User: What chemical problem does small ribosomal subunit protein uS17, from Gammaproteobacteria, pose for this 93-residue helical minibinder?

Target: MSNVENVENKSGTLMGKVVSDNRQQTLKVKVSWSRRHERYGKVIKKDTTFHVHDPESVGKVGDLVEIKQVRPISKTKTWQLVQVIEKAE

Starting binder: SEENRELLEEFLRRFGDVMKEAIRPEEWEEVRREIYQVMREAAPEESPIRIAIRVMRIARRYMRNVSPEVKRKLREILSEFVEEINARELERQ

Folding the sequences together gives this model.
Amino acid sequence: MSNVENVENKSGTLMGKVVSDNRQQTLKVKVSWSRRHERYGKVIKKDTTFHVHDPESVGKVGDLVEIKQVRPISKTKTWQLVQVIEKAE
Amino acid sequence: SEENRELLEEFLRRFGDVMKEAIRPEEWEEVRREIYQVMREAAPEESPIRIAIRVMRIARRYMRNVSPEVKRKLREILSEFVEEINARELERQ
Repeated sequence: MSNVENVENKSGTLMGKVVSDNRQQTLKVKVSWSRRHERYGKVIKKDTTFHVHDPESVGKVGDLVEIKQVRPISKTKTWQLVQVIEKAE
Repeated sequence: SEENRELLEEFLRRFGDVMKEAIRPEEWEEVRREIYQVMREAAPEESPIRIAIRVMRIARRYMRNVSPEVKRKLREILSEFVEEINARELERQ
């Protein structure tokens, strides 16, 4: 759980679920978003999977995590883990 | 931020509807009291996601004896709330 009010959740972070932790220091995180338009009558849902740097290897499959965009760490890792919001189970 | 507050209120309503039906009345009264305290203690700028997680932690203390279906529904409610918050955040970018 968060114990610091100055965590980067206010700096343009996204929330997602870890779908892979097969390699040390790298997570795949699925970020989903949806919009509901009452007048339109349709819910638009999308998701995107990001490669997320996790240098302390704290994320596990199923965790709800907060991620932020950073300067590229590698060609495929421009996101970094901020914190685990909710552990699986 | 004001829209995120509306989303949080809807999350709490849906959460409450599920919990009220799932646990004993005396347990529900305790959950209500704890949620009220969370809302009174929350800073005006506190993230709605963090508030929702605190609420889910309250529920977890009462979940050992509830069906997997109830647990699944609560997780779905949280997931939908997170999806709506993500949508608002992406619009700001």

Reply: The binder must cover nonpolar groups on the target's strands, including Leu14, Met15, Trp33 and Ile85, while accommodating nearby charges and backbone polar groups. All structures and binding effects here are computed estimates, untested by experiment. Each candidate is compared with the parent, the best design so far, and residues are the binder's unless marked as the target's.

User: Does I49V+V70I make it a weaker binder?

Reply: No, it is predicted to be stronger and becomes the parent. The smaller Val49, in helix 3, keeps isoleucine's contact with target Met15, and position 70 stays off the interface. The contacts don't explain the gain.

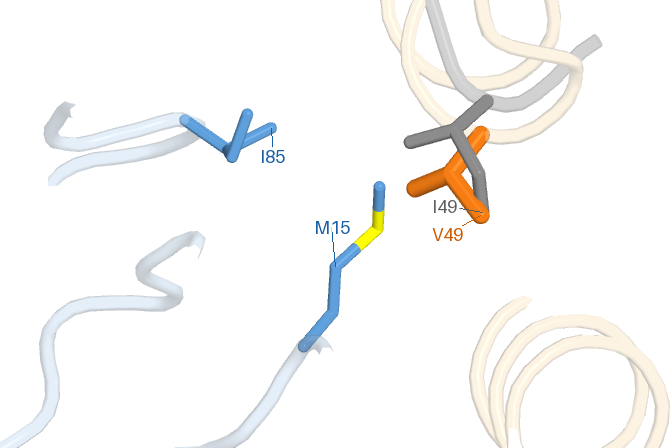
I49V near target Met15 and Ile85, with the old side chain gray, the new one orange and target residues blue. Only one of the repeated predictions is pictured each time, with dashes for its possible hydrogen bonds; the discussion ignores those that don't recur across predictions.

User: Is R50T+E89G a gain-of-affinity pair?

Reply: No, predicted affinity drops, so the parent stays. Thr50 loses arginine's hydrogen bond to target Gln83, and Gly89, in helix 4, loses glancing contact with target Gly12, Thr13 and Leu14. The binder also shifts, and either substitution could be responsible.

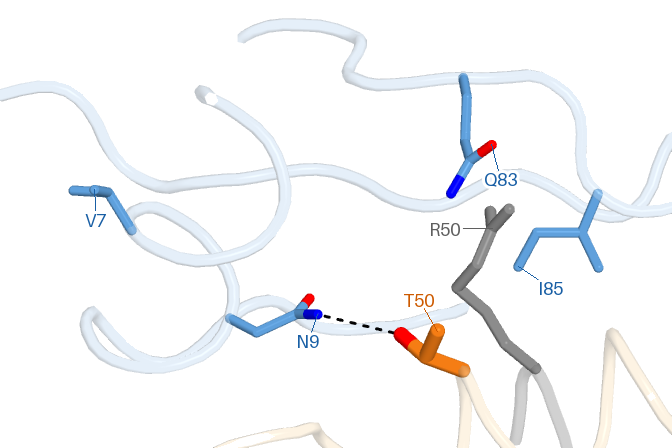
R50T with target Val7, Asn9, Gln83 and Ile85.

User: Would E45R+A87G make the binder better?

Reply: Probably, yes, and both carry forward. Position 45, in helix 2, stays off the target, while Gly87 still grazes target Trp33 and Ser34 but leaves target Arg35. The binder repositions and Glu89 settles against target Gly12 and Leu14, which may explain the gain.

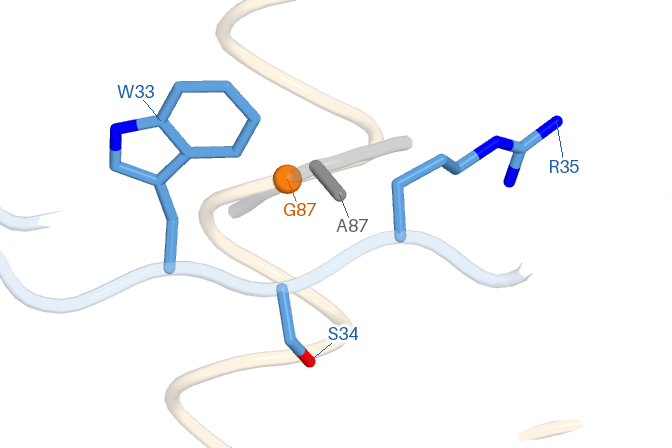
A87G beside target Trp33, Ser34 and Arg35.

User: Does G87P+L90D compromise recognition?

Reply: Yes, severely in the prediction, so both are dropped. Pro87 gains contact with target Leu14 and a backbone hydrogen bond to target Trp33, but Asp90 abandons leucine's packing on both, and the binder moves. Charge suits that nonpolar patch poorly, and proline may also distort helix 4.

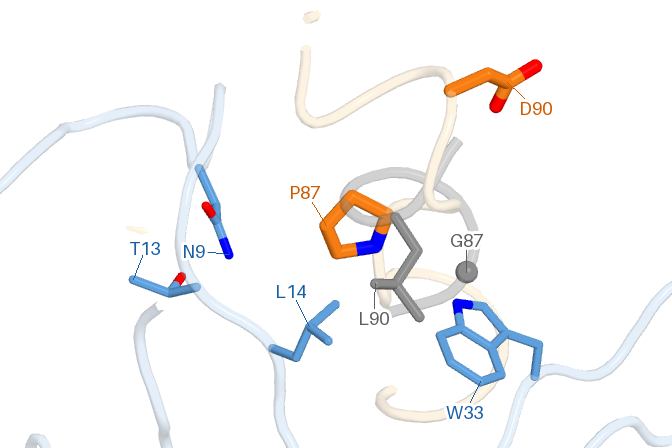
G87P+L90D near target Asn9, Thr13, Leu14 and Trp33, with the old binder overlaid on the new pose.

User: Estimate whether P48A+I53A improves, impairs or maintains binding.

Reply: It likely maintains binding, and the parent stays. Position 48 remains off the interface, and Ala53 still reaches target Ile85 as the binder shifts. New contacts, including Val82 with target Leu64, may offset the smaller side chain.

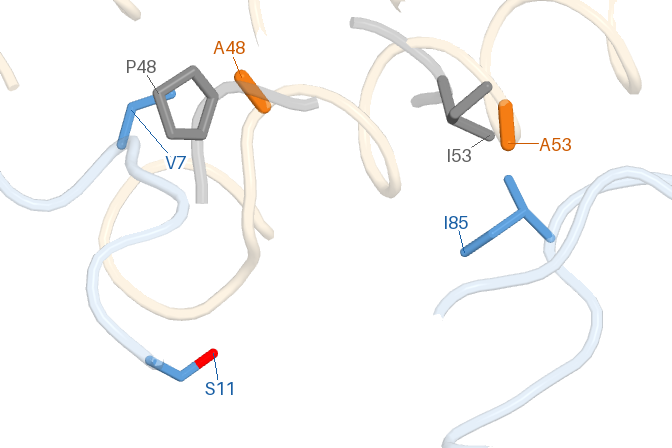
P48A+I53A with target Val7, Ser11 and Ile85.

User: Tell me whether E2R+E83K affects binding.

Reply: It doesn't appear to, so neither is kept. Position 2 makes no steady contact. Lys83 replaces a salt bridge to target Lys45 with like charges in proximity, yet keeps the packing on target Ser32 and Trp33 and the backbone hydrogen bond to target Ser34. The bridge seems dispensable.

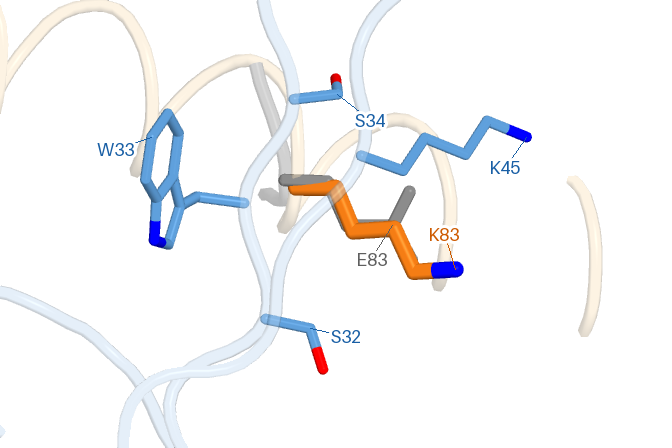
E83K among target Ser32, Trp33, Ser34 and Lys45.

User: Might E83M+I85A weaken binding?

Reply: It is predicted to strengthen it, giving a new parent. Met83 gives up the salt bridge, keeps the backbone bond and extends its packing to target Ser34 and Lys45. Methionine's flexible, nonpolar chain plausibly suits this surface, though Ala85 could contribute without touching the target.

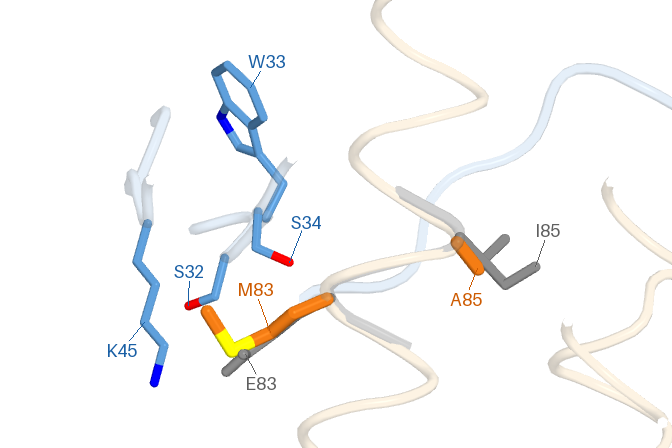
E83M+I85A with target Ser32, Trp33, Ser34 and Lys45.

User: Does V49I+R60Q raise affinity?

Reply: No, predicted affinity is unchanged, and the parent stands. Ile49 meets target Met15 as valine does. Gln60 loses arginine's salt bridge to target Glu86, suggesting that this charge pair adds little.

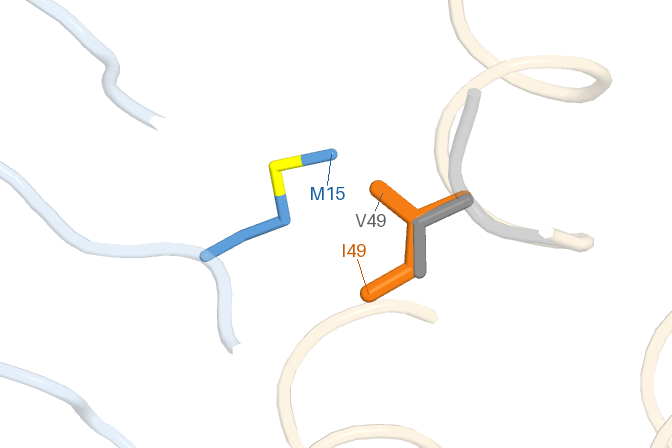
V49I beside target Met15.

User: Would E89L+E91K be an improvement?

Reply: Probably not; it looks worse and is set aside. Leu89 adds target Thr13 to glutamate's contacts with target Gly12 and Leu14, while position 91 still only brushes target Arg35. Leucine cannot hydrogen-bond to the loop through its side chain, and lysine may repel the arginine; either could matter.

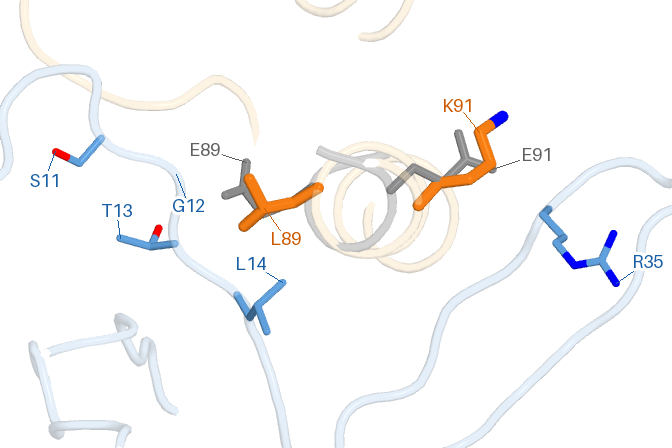
E89L+E91K with target Ser11, Gly12, Thr13, Leu14 and Arg35.

User: Is recognition compromised by M39G+R57L?

Reply: No, predicted recognition improves, and this becomes the parent. Position 39 stays off the interface. Leu57 loses arginine's hydrogen bond to the target Ile85 backbone, and Arg60's salt bridge disappears. However, Val49 gains target Thr13 and Leu14, and Ile53 gains target Met15, so broader helix 3 packing may outweigh the losses.

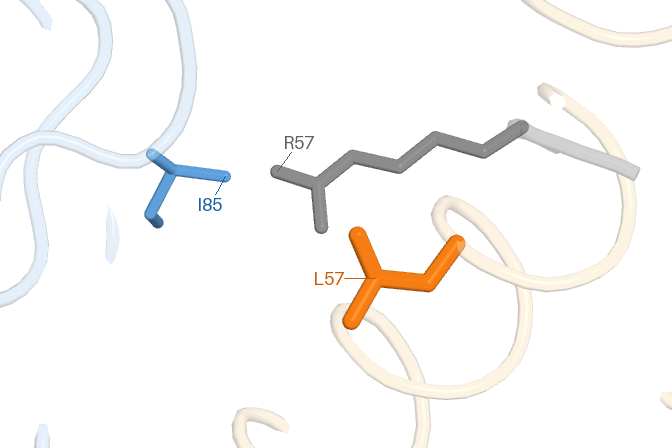
R57L near target Ile85.

User: What is your estimate for R50S+E91A?

Reply: It likely maintains binding, leaving the parent in place. Ser50 gives up arginine's packing and salt bridge with target Glu66, and Ala91 no longer skims target Arg35. Neither contact seems essential.

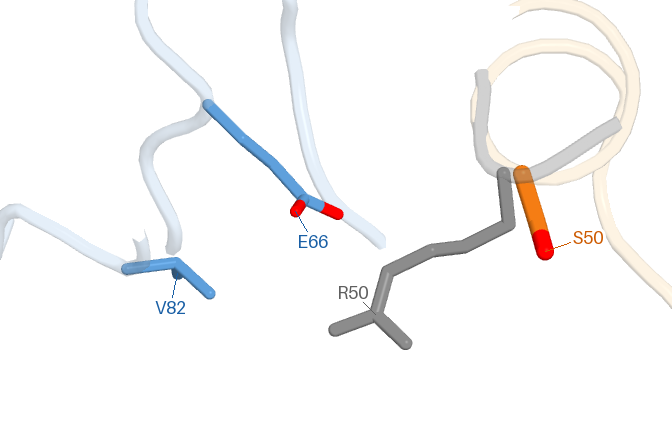
R50S near target Glu66 and Val82.

User: Does V49T+L90A affect binding?

Reply: It seems to: predicted binding weakens sharply, so the parent stays. Polar Thr49 retains only a faint touch on target Met15, losing target Thr13 and Leu14. Ala90 leaves target Leu14 and scarcely reaches target Trp33. The binder shifts and Glu89 loses its loop contacts. Thinning two nonpolar contacts together is the likely cause.

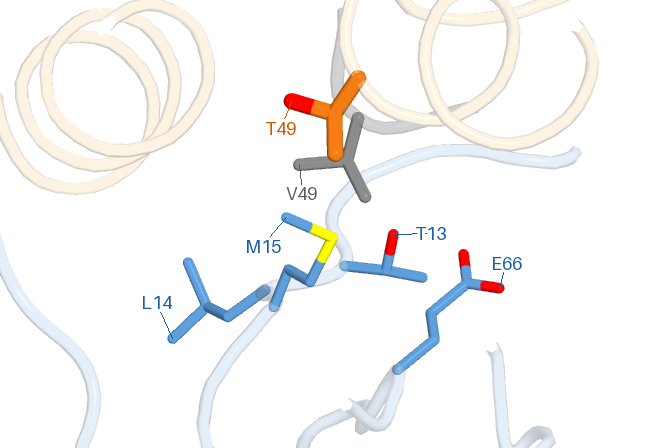
V49T with target Thr13, Leu14, Met15 and Glu66.

User: I wonder whether M56Y+E91A makes a weaker binder.

Reply: It is predicted to be equivalent and isn't adopted. Tyr56 keeps methionine's contact with target Ile85 and adds packing and a hydrogen bond with target Glu86. Ala91 leaves target Arg35, and Val49 loses target Met15, so gains and losses may cancel.

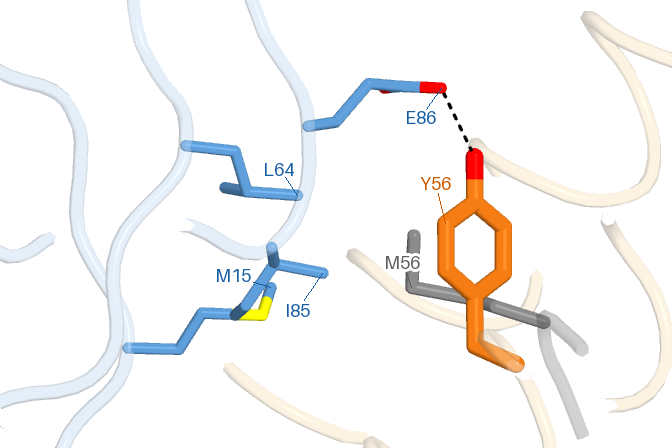
M56Y with target Met15, Leu64, Ile85 and Glu86.

User: Is V82P+E91D a gain in affinity?

Reply: No, computed affinity falls steeply, and both are discarded. Asp91 turns a slight contact with target Arg35 into a salt bridge, but Pro82 loses valine's packing on target Met15. Proline also lacks the amide hydrogen a helix needs, making it the likelier cause.

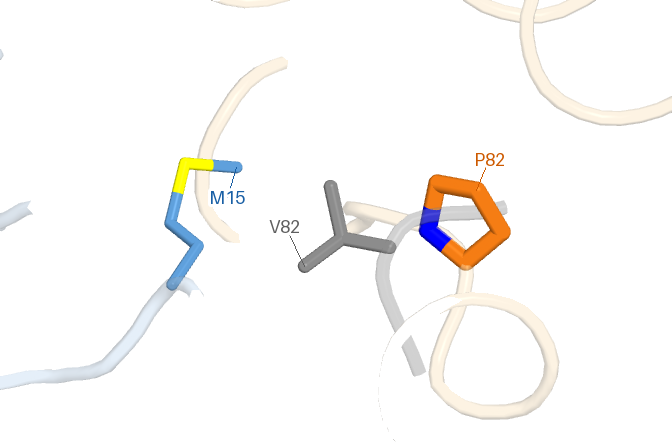
V82P beside target Met15.

User: Would M83A+E91S improve the binder?

Reply: Probably not; it looks far worse, so the parent holds. Ala83 keeps the backbone bond and touches target Trp33, but loses packing on target Ser32, Ser34 and Lys45. Val49 and Ile53 lose contacts too. Ser91 gains a hydrogen bond to target Arg35, which apparently cannot compensate.

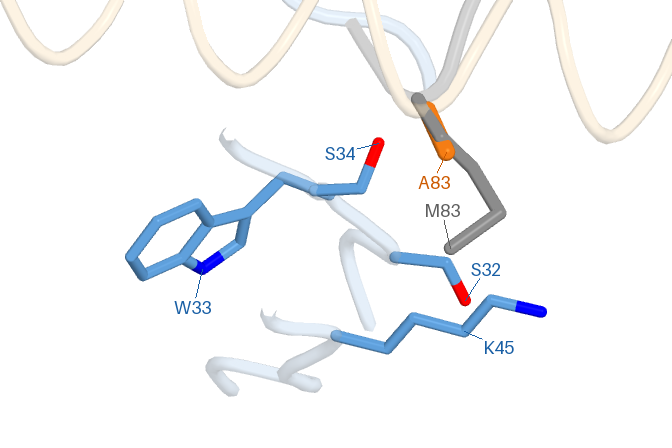
M83A with target Ser32, Trp33, Ser34 and Lys45.

User: Does E10R+R50S compromise recognition?

Reply: No, modeled recognition is unaffected, and the parent remains. Position 10, in helix 1, stays off the target, and Ser50 again gives up the bridge to target Glu66 without evident cost.

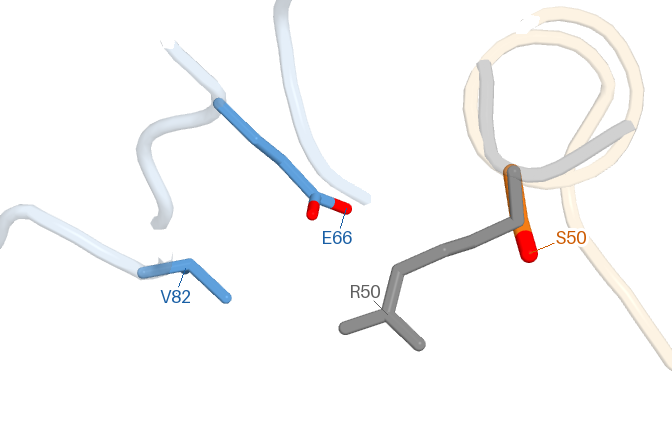
R50S with target Glu66 and Val82.

User: Estimate the effect of R75K+E84N.

Reply: It likely impairs binding greatly, and neither is kept. Lys75 loses arginine's salt bridge to target Glu86, while Asn84 turns a light touch on target Ser34 into a hydrogen bond. The binder shifts, pulling Val49 from target Thr13 and Leu14. Arginine's broader charged group may help hold the orientation, but neither substitution is isolated.

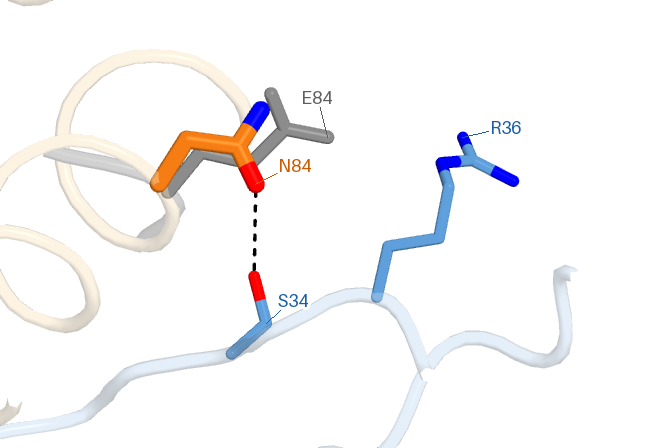
E84N near target Ser34 and Arg36.

User: Which design is best overall?

Reply: The one carrying M39G+E45R+I49V+R57L+V70I+E83M+I85A+A87G. It is predicted to bind far better than the start, with a confidently modeled interface.

Final binder: SEENRELLEEFLRRFGDVMKEAIRPEEWEEVRREIYQVGREAAPRESPVRIAIRVMLIARRYMRNVSPEIKRKLREILSEFVMEANGRELERQ

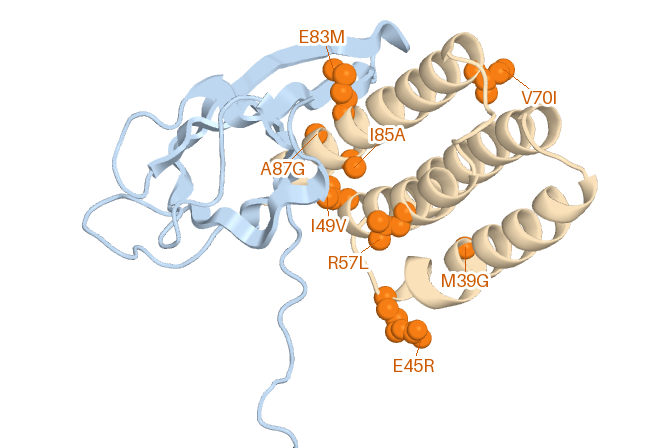
The final complex, with the target pale blue, the binder pale orange and side chains differing from the start as orange spheres.

User: What does this target want from a binder?

Reply: The predictions favor nonpolar packing from helices 3 and 4: valine or isoleucine at 49 and Val82 on target Met15, Leu90 on target Leu14 and Trp33, and a long side chain at 83, with methionine in the best design, along target Ser32 to Ser34. Ile53 and Met56 cover target Ile85 and tolerate some change.

Among polar residues, the favored design has Asn86 and Glu89 hydrogen-bonding to target backbone and Arg75 paired with target Glu86, whereas the bridges from 50, 60 and 83 look optional. Since substitutions come in pairs, individual roles remain inferences, but the predictions disfavor proline within helix 4, alanine at 83, and trading the nonpolar side chains at 49 or 90 for polar or much smaller ones.